Residue replacements in a minibinder against an acetoacetate decarboxylase family protein

The target is an acetoacetate decarboxylase family protein from Actinomycetota.

Target sequence: MAGLTAEADGSYLVMGERVTMPVIVRKAKQAALIYLVPHAAAQRIVDPTGLRVKKLPFGKAIVTLALVDYLDNDLGTYTELGLVFMIADPEHPKATTTYIHRLPVNGEFTYRAGYGIWGFPKWVADLRVDFTDAGVTAVLDEGDDTVLSITARRGPIKVPARPMPMLAYTCDEDGVVRRTAWTTDGQQKQQLRLGGARVELGNGHPIADELRALGFPRRNLVAIFDDHMEATFGEPEIIRP

Starting binder sequence: MTKDEAAAVLFLVGIVLEDFSMEEVLEIANKVVKAIRRRSDLDDETIKEVIDVFIDLMEENFDVDLSDDREAIREFLLQ

All structures and binding outcomes described here are computational predictions, not measurements.

Round 1. The binder changes from M to Q at position 1, E to S at 18 and E to N at 24. In the starting design, which is the initial reference, M1 rests on target L194, E18 grazes target K94 and E24 forms a salt bridge with target R162. The calculation strongly disfavors the variant and finds no reliable binding mode. Losing both a nonpolar contact and a charge pair may be responsible.

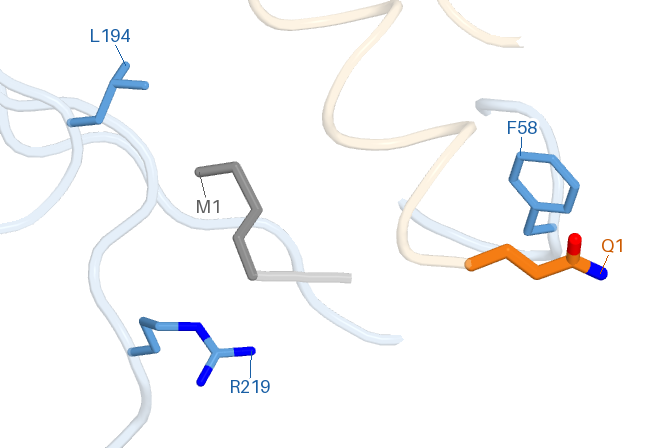
M to Q at position 1, overlaid on the reference pose, with the old side chain gray, the new one orange and target F58, L194 and R219 blue. These views use one predicted model apiece and draw its polar contacts as dashes; the discussion ignores those that don't recur across predictions.

Round 2. The replacements are D to F at position 19 and I to N at 28. Loop residue D19 skims target R162 and P163, while I28 in helix 2 lies against target V159. The pair is expected to reduce affinity greatly and is dropped. F19 reaches target P165, but N28 makes only marginal contact, and binder K31 and A35 leave target I157 and L194. A polar amide at 28 probably seats helix 2 poorly on this nonpolar surface.

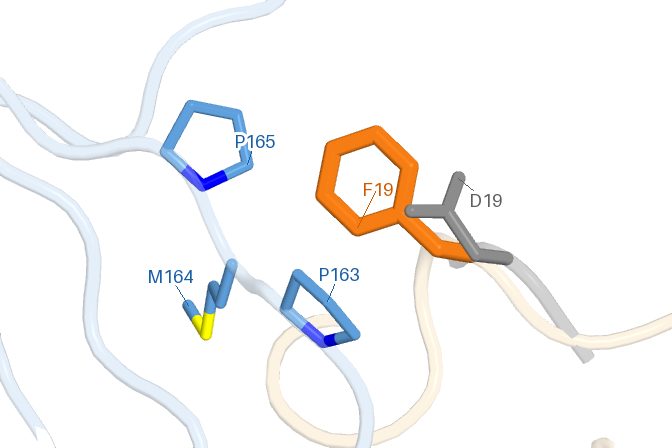
D to F at position 19, beside target P163, M164 and P165.

Round 3. This round combines E to K at position 18 with F to T at 62. E18 only brushes target K94, and F62 in helix 3 has no consistent target partner. The calculation favors the variant, which becomes the reference. K18 hydrogen-bonds to target T96 and the backbone of target K94. The binder backbone at 59 and 62 also bonds to target K94, binder N61 bonds to target K54, and binder L57 meets target P57. This polar network plausibly outweighs the lost contact between binder I15 and target M86, though neither replacement can be credited alone.

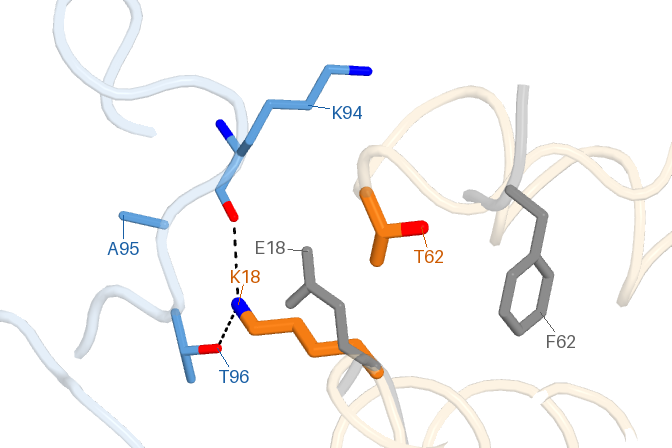
E to K at position 18 and F to T at 62, with target K94, A95 and T96.

Round 4. Helix 1 receives V to Y at position 9, L to A at 12 and V to F at 16. V9 sits against target L194 and L221, L12 contacts target I34 and I62, and V16 lightly touches target V159, Q190 and I224. A large reduction in affinity is expected, so the reference stands. No dependable complex emerges. The aromatic rings may crowd this helix face, while alanine would leave a hydrophobic site underfilled.

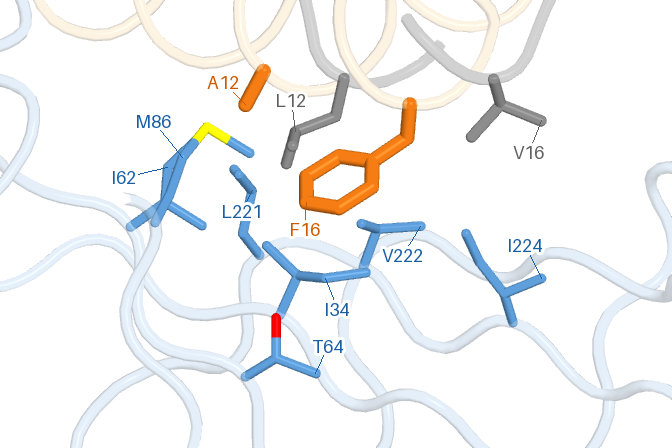
V to F at position 16 and L to A at 12, among target I34, I62, M86 and I224.

Round 5. The binder takes F to L at position 11, D to Q at 19 and A to S at 35. F11 lies across target K54, L56 and I62, D19 skirts target R162, P163 and P165, and A35 meets target L194. The set is heavily disfavored by the calculation. Q19 contacts target M164 and P165 and S35 retains its partner, but L11 keeps only a faint contact with target L56. Loss of the broad aromatic surface is the likeliest cause.

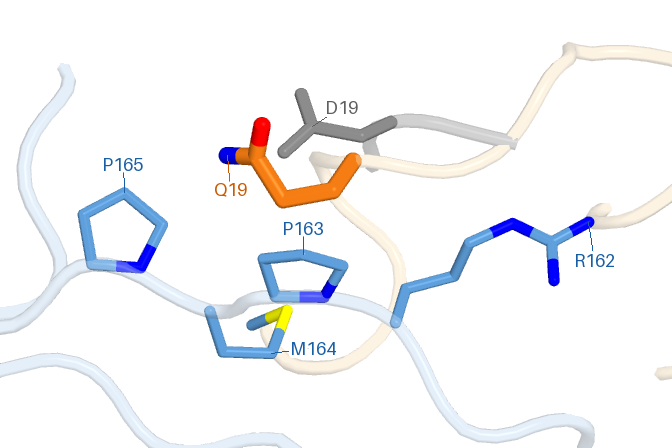
D to Q at position 19, alongside target R162, P163, M164 and P165.

Round 6. The replacements are V to R at position 9, F to Y at 20 and E to R at 24. V9 contacts target L194 and L221, F20 rests on target P160 and R162, and E24 pairs with that same arginine. Affinity is expected to fall sharply, and the binder cannot be placed with confidence. R9 would put a charge against leucines and R24 would turn attraction into repulsion, either of which could explain the result.

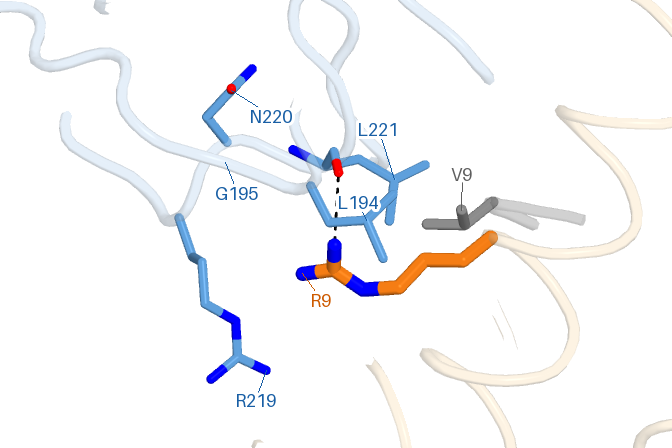
V to R at position 9, near target L194, R219 and L221.

Round 7. This round makes E to R at position 5, L to F at 17 and L to A at 57. E5 forms a salt bridge with target R219 and touches target L221, L17 grazes target V159, and L57 contacts target P57. Predicted affinity is essentially unchanged, and the reference is kept. R5 hydrogen-bonds to the backbone of target N220, and F17 settles against target V159 and L192. These gains may offset losses that include the salt bridge and the contact at binder position 57.

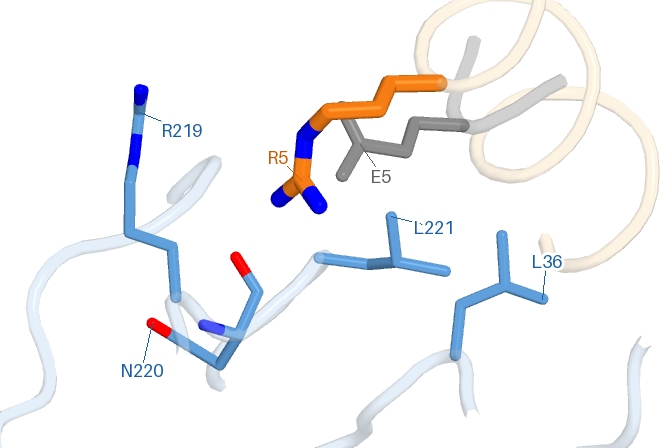
E to R at position 5, with target L36, R219, N220 and L221.

Round 8. The binder changes from M to K at position 1, L to N at 17 and N to P at 61. M1 lies on target L194, L17 skims target V159 and N61 hydrogen-bonds to target K54. The calculation strongly disfavors the combination and yields no trustworthy pose. Proline lacks a backbone hydrogen-bond donor and may distort helix 3, while the other replacements bring polar groups toward nonpolar partners.

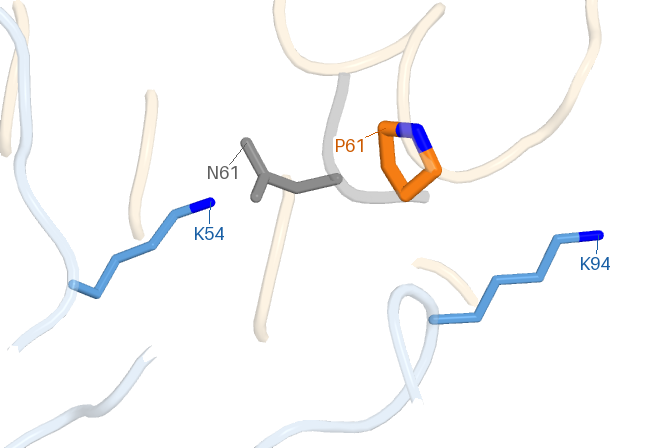
N to P at position 61, with target K54 and K94.

Round 9. Here E to R at position 5 accompanies K to Y at 18. E5 engages target R219 and L221, and K18 bonds to target T96 and the backbone of target K94. The pair is expected to reduce affinity substantially. R5 bonds to the target backbone at R219 and N220, while Y18 trades the lysine's hydrogen bonds for contact with target P165. Because R5 is tolerated in round 7, the tyrosine is the more probable cause, although it is not tested alone.

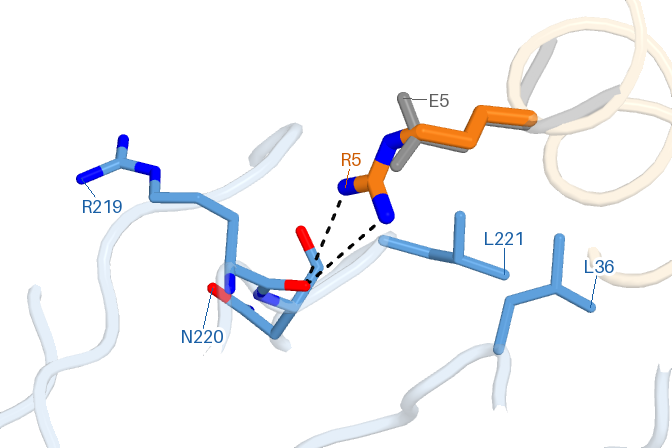
E to R at position 5, beside target R219, N220 and L221.

Round 10. The replacements are V to I at position 9, D to E at 19 and T to R at 62. V9 contacts target L194 and L221, D19 brushes target R162, P163 and P165, and the T62 backbone bonds to target K94. The calculation shows no clear preference, so none is retained. I9 adds target V222 and E19 reaches target P165. R62 has no stable partner, but binder D63 forms a salt bridge with target K94, suggesting a roughly even exchange.

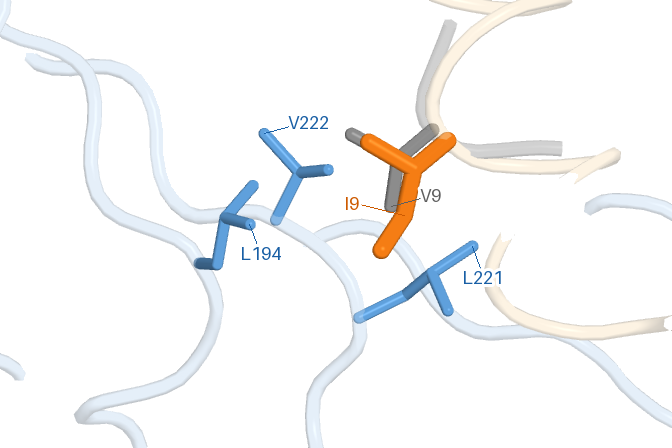
V to I at position 9, with target L194, L221 and V222.

Round 11. Helix 1 takes F to W at position 11, L to I at 12 and V to I at 13. F11 covers target K54, L56 and I62, L12 meets target I34 and I62, and V13 just reaches target L192. Expected affinity stays about level, and the reference is unchanged. W11 adds target M86, I12 keeps the leucine's partners and I13 engages target L192 more fully. Helix 3 loses contacts at positions 57, 59 and 61, perhaps cancelling the extra packing.

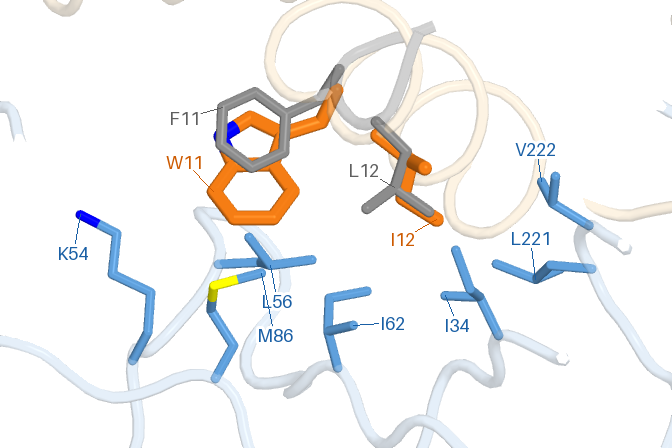
F to W at position 11 and L to I at 12, among target I34, K54, L56, I62 and M86.

Round 12. This round combines F to N at position 20, I to V at 28 and N to F at 30. F20 lies against target P160 and R162, I28 contacts target V159, and N30 has no lasting target contact. The set is expected to enhance affinity and is carried into the reference. N20 still meets target R162, V28 lightly touches target I157 through P160, and F30 finds no steady partner. These contacts do not explain the gain.

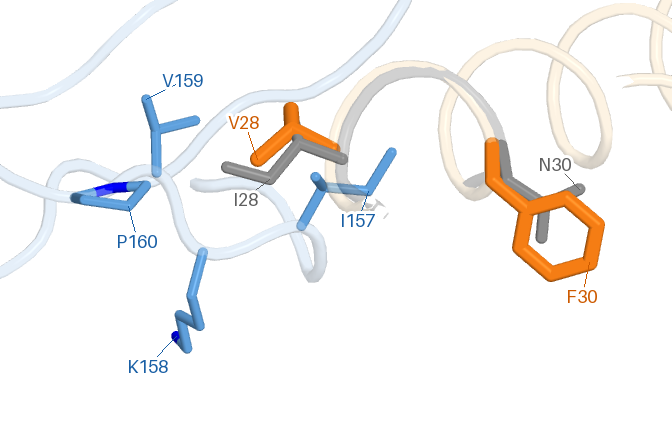
I to V at position 28 and N to F at 30, with target I157, K158, V159 and P160.

Round 13. The binder receives D to E at position 19, N to H at 20 and N to L at 61. The D19 backbone now bonds to target R162, which N20 also touches, and N61 bonds to target K54. The calculation neither favors nor disfavors the variant, and it is set aside. E19 contacts target P165 and H20 bonds to the backbone of target P160, while L61 lacks a regular partner. Gains in the binder loop may balance losses along helix 3.

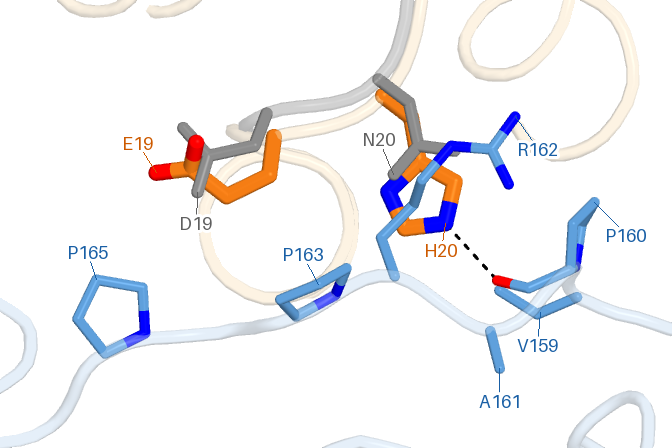
N to H at position 20 and D to E at 19, near target P160, R162 and P165.

Round 14. The replacements are L to V at position 12, D to K at 19 and N to L at 61. L12 contacts target I34 and I62, the D19 backbone bonds to target R162, and N61 bonds to target K54. Favored by the calculation, this variant becomes the reference. V12 retains target I34, K19 lies along target M164 and P165, and L61 grazes target K94. Helix 3 sheds contacts, but binder A8, V9 and F11 gain target L221, V222 and M86, respectively. The smaller valine may let helix 1 sit closer, and lysine's long aliphatic stem may suit methionine and proline, but their contributions are not separated.

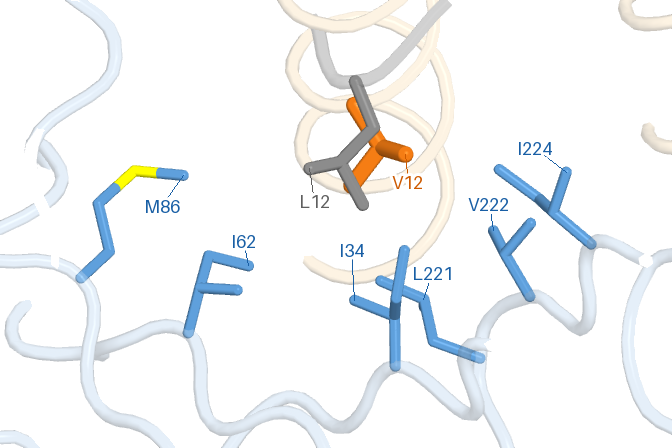
L to V at position 12, among target I34, I62, M86 and V222.

Round 15. This round makes D to L at position 4 and E to Q at 60. D4 rests on target F58, and E60 skims target K94. Little change in affinity is expected, and the reference stands. L4 touches target F58 and K60, Q60 remains marginal, and binder V16 gains target I224. Both replaced sites may be too peripheral to matter much.

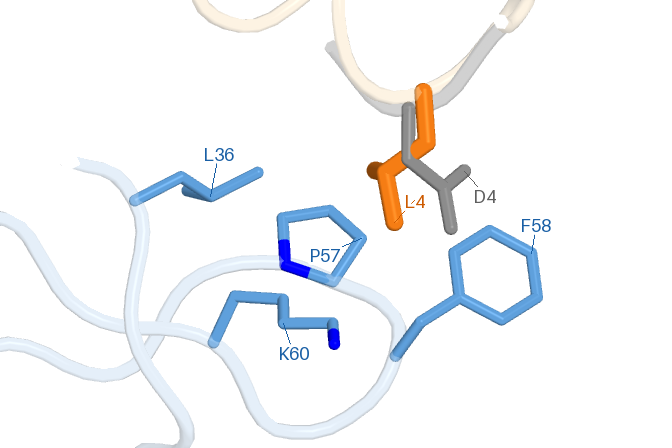
D to L at position 4, with target L36, P57, F58 and K60.

Round 16. The binder changes from E to I at position 5, F to W at 11 and K to L at 19. E5 pairs with target R219, F11 covers target L56, I62 and M86, and K19 contacts target M164 and P165. The calculation strongly disfavors the variant, leaving its placement uncertain. Tryptophan is tolerated in round 11, so removing the charges at 5 and 19 is a plausible cause, though the larger ring might fit differently beside binder V12.

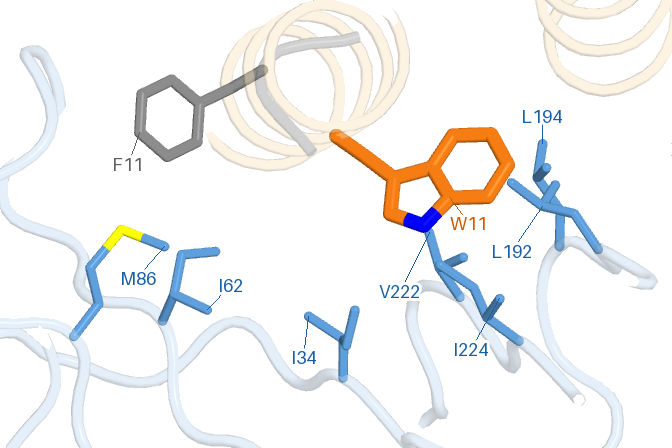
F to W at position 11, overlaid on the reference pose, with target I34, I62 and M86.

The best design overall is that of round 14, and it is expected to enhance affinity greatly relative to the start, with a confidently modelled interface. It carries L to V at position 12, E to K at 18, D to K at 19, F to N at 20, I to V at 28, N to F at 30, N to L at 61 and F to T at 62.

Final binder sequence: MTKDEAAAVLFVVGIVLKKNSMEEVLEVAFKVVKAIRRRSDLDDETIKEVIDVFIDLMEELTDVDLSDDREAIREFLLQ

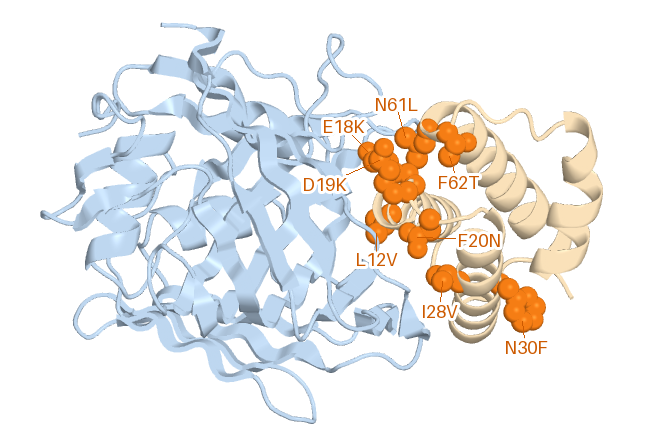
The final complex, with the target pale blue, the binder pale orange and side chains that differ from the start as orange spheres.

The predictions favor a binder whose helix 1 presents a closely fitted hydrophobic face. Binder A8 meets target L36 and L221, valine or isoleucine at 9 meets target L194, L221 and V222, and a branched aliphatic residue at 12 meets target I34. Position 11 appears to need an aromatic ring over target L56, I62 and M86. Helix 2 extends the packing, with valine or isoleucine at 28 on target V159, K31 on target I157, and A35 and R39 on target L194.

Around this face, the favored designs have lysine at 18 bonding to target K94 and T96, and a charged residue at 19, with lysine reaching target M164 and P165. In the final model, binder E5, E24 and D63 pair with target R219, R162 and K94, respectively, although position 5 can also accept arginine. Positions 4, 20 and 61 allow some variety.

The calculations argue against bulky or charged residues at 9, a smaller side chain at 11, alanine at 12 together with phenylalanine at 16, polar residues at 17 or 28, tyrosine at 18, uncharged residues at 19, loss of the acid at 24 and proline in helix 3. Each of these cautions is inferred from replacements made in combination.